A binder at this site on human grancalcin faces a mixed surface: aromatic and aliphatic side chains lie among polar and charged groups, across helices and loops. How can it cover the greasy parts while giving partners to the polar groups it takes out of water?

Target sequence: MAYPGYGGGFGNFSIQVPGMQMGQPVPETGPAILLDGYSGPAYSDTYSSAGDSVYTYFSAVAGQDGEVDAEELQRCLTQSGINGTYSPFSLETCRIMIAMLDRDHTGKMGFNAFKELWAALNAWKENFMTVDQDGSGTVEHHELRQAIGLMGYRLSPQTLTTIVKRYSKNGRIFFDDYVACCVKLRALTDFFRKRDHLQQGSANFIYDDFLQGTMAI

Starting minibinder, 82 residues: SEKEFVIRIIVSLFAGYIEARNRRKLRKHTRYIVENKDFFGLSIDDLRYIVREVWKVVDYERYRDLLEMLERNAEKFIREVN

Here is the predicted structure of the unmutated complex.
């Protein structure tokens, strides 16, 4: 298989989980208006104190409507400190993050999608930090190639070179560019996977459908 | 602290609405923050601090009208929840 299956490295159940957790009632704390308008985030007793902070930050940005656009997502992620001392995510990266989880094509992200994104970002950050042992904030080209392979992508050397070159600055890959790479790969792979019904690593596209699916990414 | 992050998020968001000249979102979000201040752990002093911080990060000469609108709306909504 040229790309990861459902269990390939991204906590597939957290992304594919039905909206059951999204429909749970609001915890004792929280703006009731935010949760009335959505299949809101799961606020069960299993939702940790760290989750309370994330919900609070998201609620401050999303407002009464309970959804964020790409600019609001960018502000939320930047102020949340998930990047630490690394450069904040670009607006383009945030657009792709929304597109990756935007099953209803609204161009916006609710809290359940944000929670799935948050889990993915933390997983990618841990992977990056494992490779960035000297704390430089960057990884080498061969380390990005290795990380892509560990995520379950089986790509030709030519494809890997193209990807690495696109996300490299002066021979190094910074954390925000690494995440942009991860988000782009996931979004394109999910689009491709929907059309690869026999899981052969190939799919046929009507040209307009291909553009509709990929230009949102 | 958690409150410090919340304040920074709100300041950044208000500044963004002002720089985009999005009066509707600015007013709506100001009301939302004030009406839900207890959920966010914000005192009335914190709300006024937020407004002052927005004035510091936005070009006053270019956006005076929206900055004044933010302050008026915040004080109006504060009166309404007291």
């Amino acid at each position: 298989m040229a790309y990861p299956g459902y269990g390939g490295g991204f906590g597939n159940f957290s992304i594919q989980v039905p909206g059951m957790q999204m429909g749970q009632p609001v915890p004792e704390t929280g703006p009731a208006i935010l949760l009335d308008g959505y299949s809101g985030p799961a606020y069960s007793d299993t939702y940790s104190s760290a989750g309370d902070s994330v919900y609070t930050y998201f609620s401050a940005v999303a407002g009464q409507d309970g959804e964020v656009d790409a600019e609001e997502l960018q502000r939320c992620l930047t102020q949340s400190g998930i990047n630490g001392t690394y450069s904040p995510f670009s607006l383009e990266t945030c657009r792709i993050m929304i597109a990756m989880l935007d099953r209803d094509h609204t161009g916006k992200m609710g809290f359940n999608a944000f929670k799935e994104l948050w889990a993915a970002l933390n997983a990618w950050k841990e992977n990056f930090m494992t490779v960035d042992q000297d704390g430089s904030g960057t990884v080498e080209h061969h380390e990005l190639r290795q990380a892509i392979g560990l995520m379950g992508y089986r790509l030709s050397p030519q494809t890997l070179t193209t990807i690495v070159k696109r996300y490299s600055k002066n021979g190094r890959i910074f954390f925000d560019d690494y995440v942009a790479c991860c988000v782009k790969l996931r979004a394109l792979t999910d689009f491709f996977r929907k059309r690869d019904h026999l899981q052969q690593g190939s799919a046929n596209f009507i040209y307009d459908d291909f553009l509709q699916g990929t230009m949102a990414i | 602290s958690e409150k410090e992050f919340v304040i920074r998020i709100i300041v950044s968001l208000f500044a963004g609405y002002i720089e985009a000249r999005n009066r509707r979102k600015l007013r709506k979000h100001t009301r939302y923050i004030v009406e839900n201040k207890d959920f966010f752990g914000l005192s009335i002093d914190d709300l006024r601090y937020i407004v002052r911080e927005v004035w510091k990060v936005v070009d006053y000469e270019r956006y005076r009208d929206l900055l004044e609108m933010l302050e008026r709306n915040a004080e109006k909504f504060i009166r309404e929840v007291n």

All structures and binding effects here are computed predictions; none is measured.

At the start, binder helix 1 lies along target Y57, V61, R75 and Q79, while helix 2 meets the target's stretch from Y55 to D65 and the acids D69 and E72. Each mutant is built on, and compared with, the best design so far, called the parent.

Problem: What do S12E and G16W do in helix 1?

Solution: The mutant scores below the parent. Binder E12 trades serine's backbone hydrogen bond to target R75 for a salt bridge and bonds to Q79, while W16 covers target E71 and R75, where glycine offers almost nothing. These gains leave the decline unexplained.

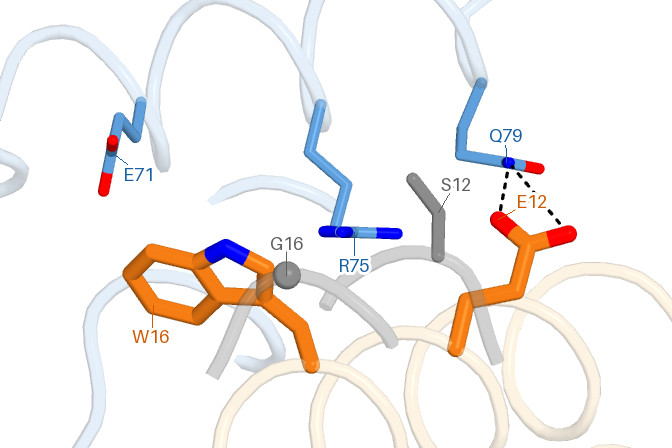
S12E and G16W near target E71, R75 and Q79, with old side chains gray, new ones orange and target residues blue. These views use one predicted model apiece and draw its polar contacts as dashes; the text counts only contacts that most of the models share.

Problem: How about E2Y in helix 1 with Y32V in helix 2?

Solution: Predicted affinity is far lower, and the binder has no reliable placement. In the parent, E2 rests on target S53 and Y57, while Y32 lies against target G63 and Q64 and hydrogen-bonds to the S59 backbone. Valine lacks that reach and hydroxyl, though either replacement could be responsible.

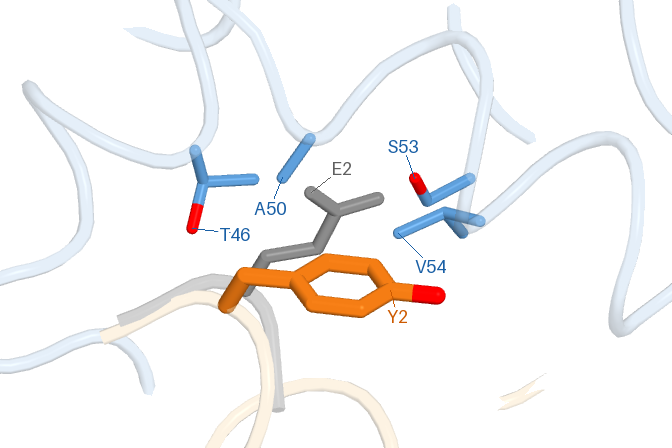
E2Y, parent superimposed, near target T46, A50, S53 and V54.

Problem: Suppose we combine L13D in helix 1 with K28Y in helix 2?

Solution: The pair is predicted to be very damaging, and its position is uncertain. Aspartate puts a charge where leucine meets target V61 and acidic E72, and tyrosine cannot keep lysine's salt bridge to target D65. Both are plausible costs.

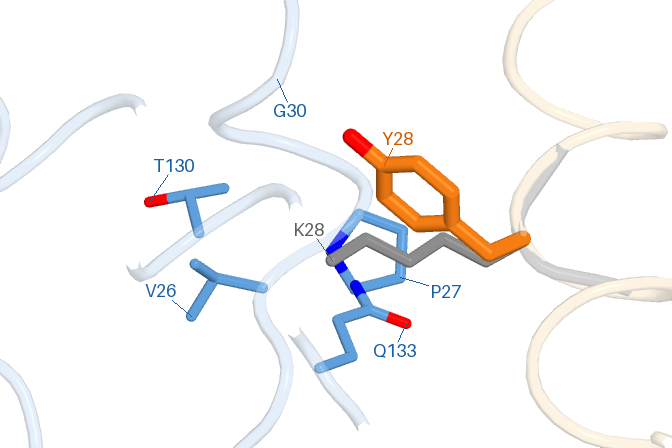
K28Y, parent superimposed, near target V26, P27, T130 and Q133.

Problem: What follows from E2L and L13T, both in helix 1?

Solution: The mutant scores about level with the parent, which stays. The binder sits differently, however: L2 meets target M100, L101 and E116, and T13 hydrogen-bonds to target N127. The tie therefore says little about the original site.

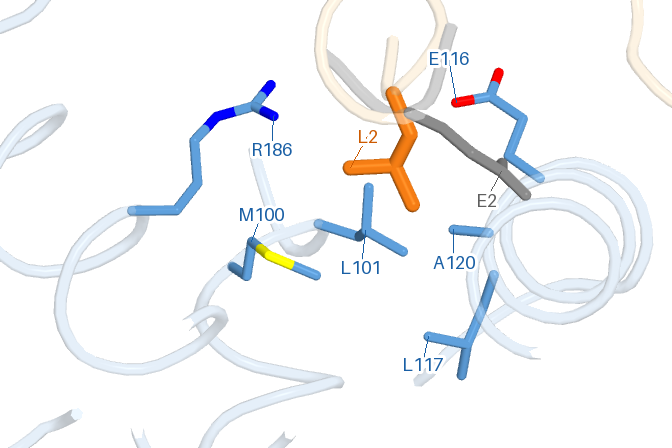
E2L, parent superimposed, near target M100, L101 and E116.

Problem: How does F39L alone fare in helix 2?

Solution: It is predicted to bind far worse. Phenylalanine rests on target Y55 and T56, whereas leucine finds no lasting partner. Binder E2 and V6 also lose target Y57, and binder F40 loses T56, suggesting a wider loosening.

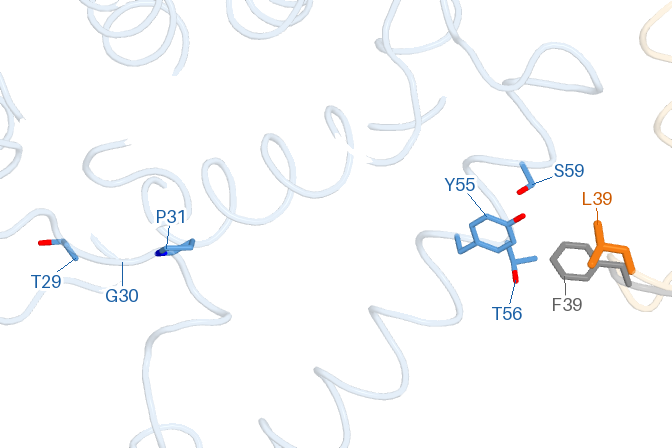
F39L near target Y55, T56 and S59.

Problem: What if helix 1 takes F5R and L13T?

Solution: Predicted affinity is higher, and this mutant becomes the parent. Binder R5 keeps phenylalanine's contact with target Y57 and adds packing and a backbone hydrogen bond at S80, as suits a long chain with a polar tip. T13 only grazes the target where leucine lay against V61 and E72. Arginine seems the likelier contributor, but is not tested alone.

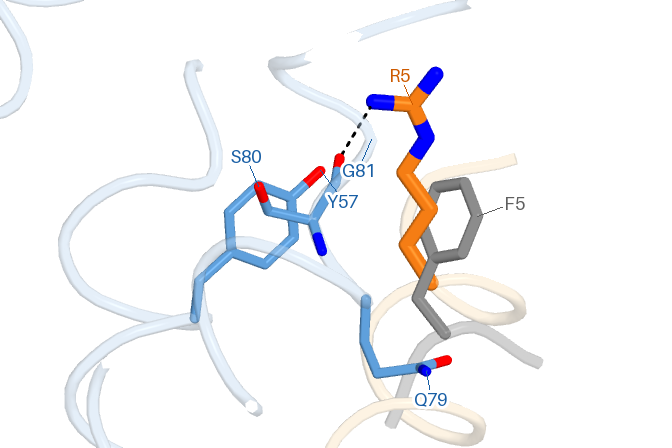
F5R near target Y57, Q79 and S80.

Problem: What comes of I33Y and N36F in helix 2?

Solution: The mutant scores far below the parent, with no dependable placement. Beforehand, I33 brushes target A60 and N36 rests on target P41. Two new rings may crowd this face.

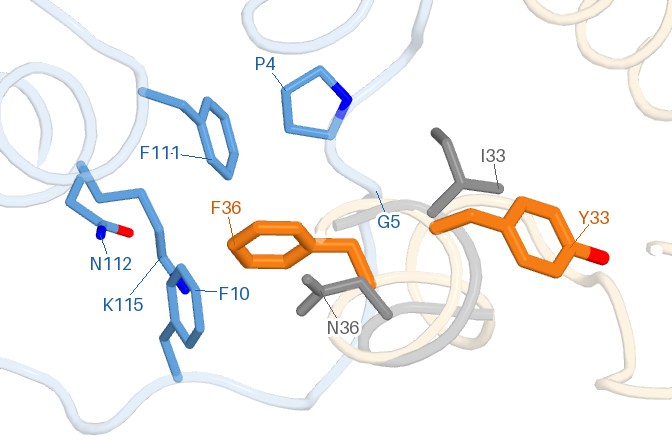
I33Y and N36F, parent superimposed, near target P4, F10 and F111.

Problem: And I9W in helix 1 with H29Q in helix 2?

Solution: Binding is predicted to be far worse, and the arrangement is unresolved. The parent's I9 nestles among target Y57, A60 and Q79, while its H29 bonds to the target's A60 backbone and touches V61. Tryptophan may be too large, or glutamine a poor substitute for the ring.

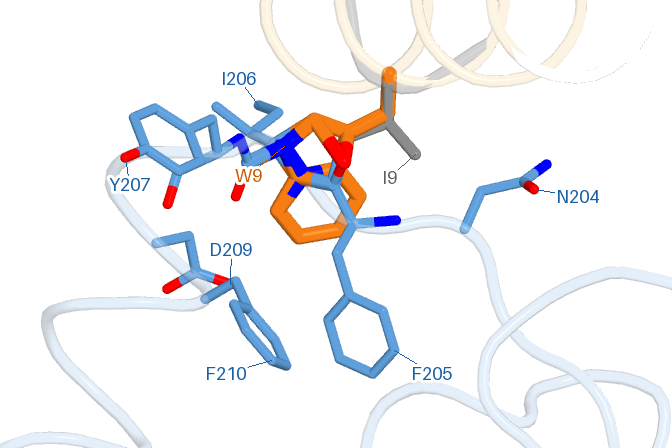
I9W, parent superimposed, near target F205, Y207 and F210.

Problem: Where do T13I in helix 1 and M69Y in helix 4 lead?

Solution: This mutant scores above the parent and replaces it. Isoleucine turns threonine's glancing touch into packing against target V61, E72 and R75, plausibly because even charged side chains offer nonpolar stems. Binder K25 loses its salt bridge to target E72. Binder position 69 makes no lasting target contact before or after, though an indirect contribution remains possible.

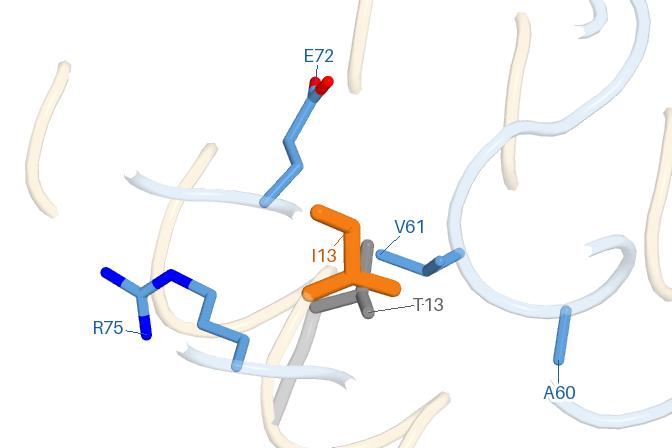
T13I near target A60, V61, E72 and R75.

Problem: What happens with R8S in helix 1 and Y32L in helix 2?

Solution: Together they are predicted to be severely damaging, leaving no trustworthy placement. The parent's R8 leans on target Q79, and its Y32 on the target's G63–Q64 loop. Both mutants lacking Y32 fall sharply, which implicates it without isolating it.

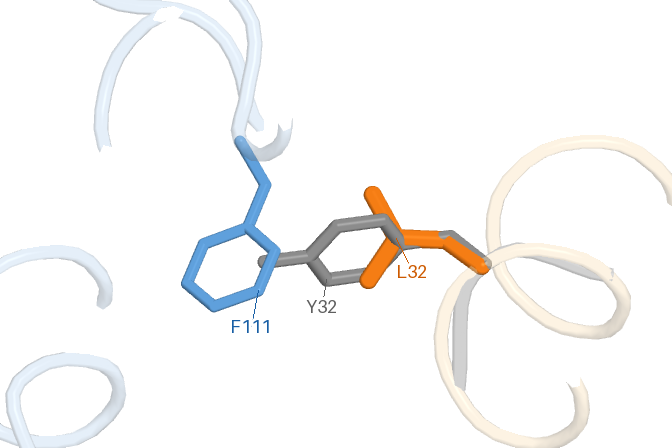
Y32L, parent superimposed, near target F111.

Problem: What does F39A alone do in helix 2?

Solution: It is predicted to be advantageous and is carried forward. Alanine gives up the ring's contacts with target Y55 and T56 and gains none, so contacts do not explain the improvement. Leucine loses the same contacts with the opposite outcome, although in an earlier parent.

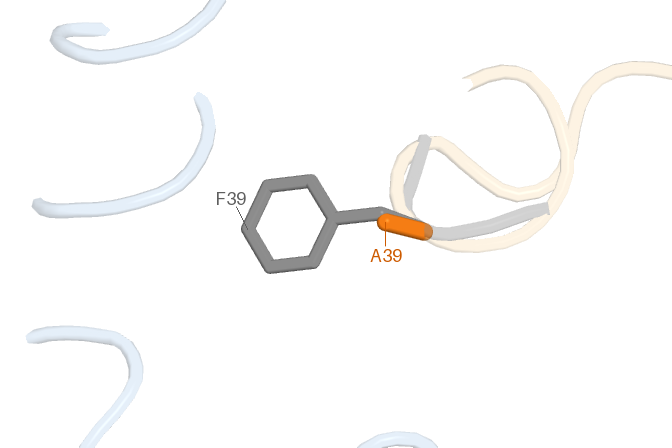
F39A, with the parent superimposed.

Problem: How does helix 1 respond to I10M?

Solution: Predicted affinity is lower. Methionine settles against target A60, which isoleucine only skims, but binder I13 loses target V61 and binder E2 loses its packing on S53. These losses may outweigh both the new contact and a salt bridge from binder K25 to target D69.

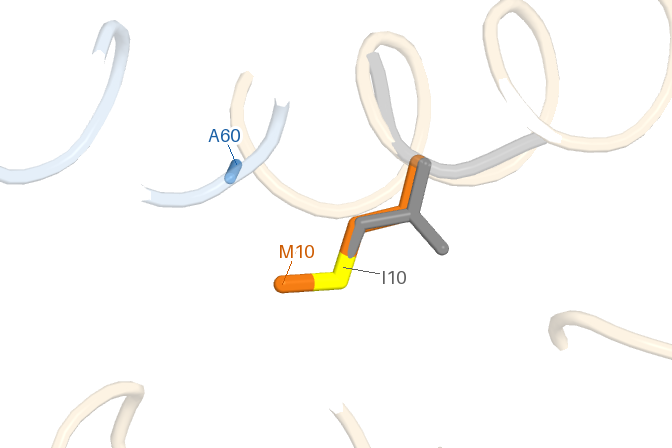
I10M beside target A60.

Problem: What about S12A in helix 1 with A39F in helix 2?

Solution: The mutant is predicted to bind worse, although the restored ring touches target P41, Y43, Y47, Y55 and T56. Binder A12 keeps the backbone hydrogen bond to target R75 but lacks serine's additional bond, and binder R5 loses packing on target S80. Either replacement could carry the cost.

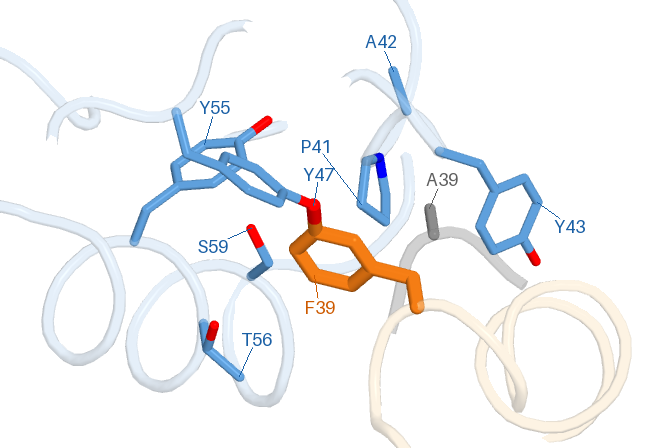
A39F among target P41, Y43, Y47, Y55 and T56.

Problem: Suppose helix 1 receives E2L and R5N?

Solution: The pair is predicted to be tolerated, with no clear gain, so the parent stays. L2 exchanges glutamate's hydrogen bond to target S53 for broader packing on S53, T56 and Y57. N5 preserves arginine's contacts with target Y57 and S80 and adds a hydrogen bond to Y57, suggesting that positive charge is dispensable here.

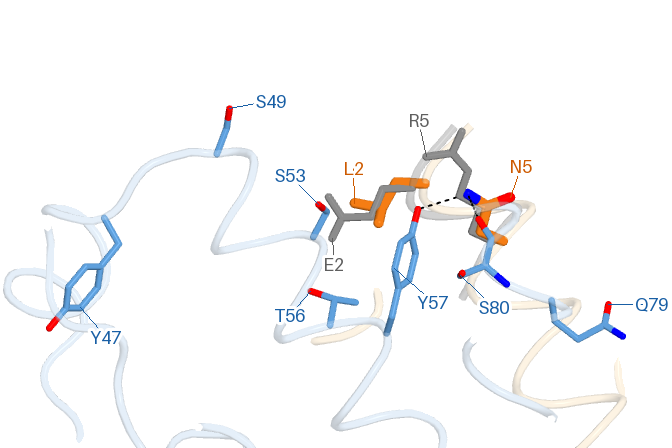
E2L and R5N near target S53, T56, Y57 and S80.

Problem: What results from E2M in helix 1 with A39F in helix 2?

Solution: The mutant scores far below the parent and cannot be placed reliably. Methionine lacks the carboxylate available for bonding to target S53, while phenylalanine adds bulk where alanine has no steady partner. Both mutants restoring F39 decline, consistent with a preference for alanine in this parent.

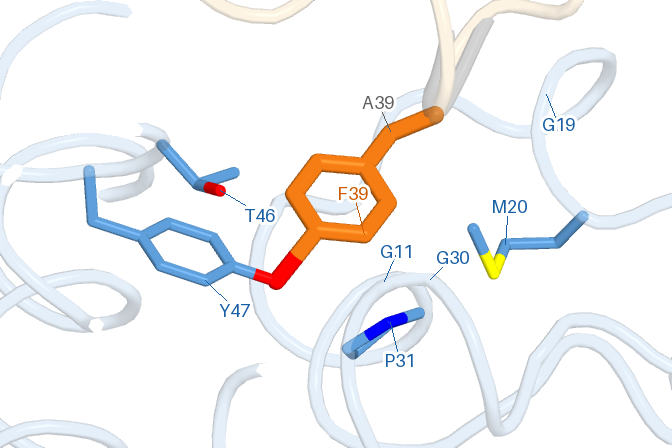
A39F, parent superimposed, near target M20, P31 and Y47.

Problem: What is the effect of K25N in helix 2?

Solution: Predicted affinity is far lower. Asparagine removes a like charge near target K108 but finds no steady partner. Meanwhile binder S12, I13 and H29 lose packing on target Q79, E72 and V61, respectively. Lysine may help seat the binder near target D69 and E72, its salt-bridge partners at the start.

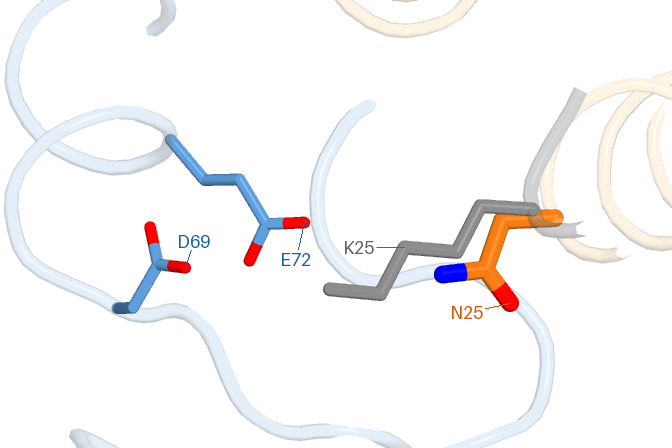
K25N near target D69 and E72.

The best design carries F5R, L13I, F39A and M69Y, and is predicted to bind far better than the start, with a confidently modelled interface.

Final sequence: SEKERVIRIIVSIFAGYIEARNRRKLRKHTRYIVENKDAFGLSIDDLRYIVREVWKVVDYERYRDLLEYLERNAEKFIREVN

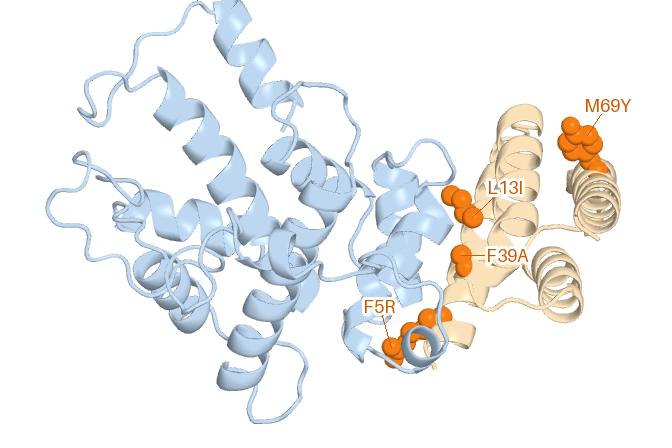
The final complex, with the target pale blue, the binder pale orange and side chains that differ from the start as orange spheres.

What, then, does grancalcin want? On binder helix 1, the predictions favor aliphatic side chains at 6, 9 and 13 over target Y57, A60 and V61. Around them go polar partners: arginine or perhaps asparagine at 5 for the target's S80 backbone, and serine at 12 for target R75.

On helix 2, they favor keeping K25, along with K28 for target D65, H29 for the target's A60 backbone, Y32 for its G63–Q64 loop and F40 for its T56, S59 and A60. Much of this rests on paired replacements or contacts alone. Position 39 does best as alanine in the final setting.

The predictions discourage methionine at 10, asparagine at 25, leucine at 39 and, less certainly, an acid at 13 or large rings at 9, 33 and 36. Extra contacts alone do not ensure higher predicted affinity.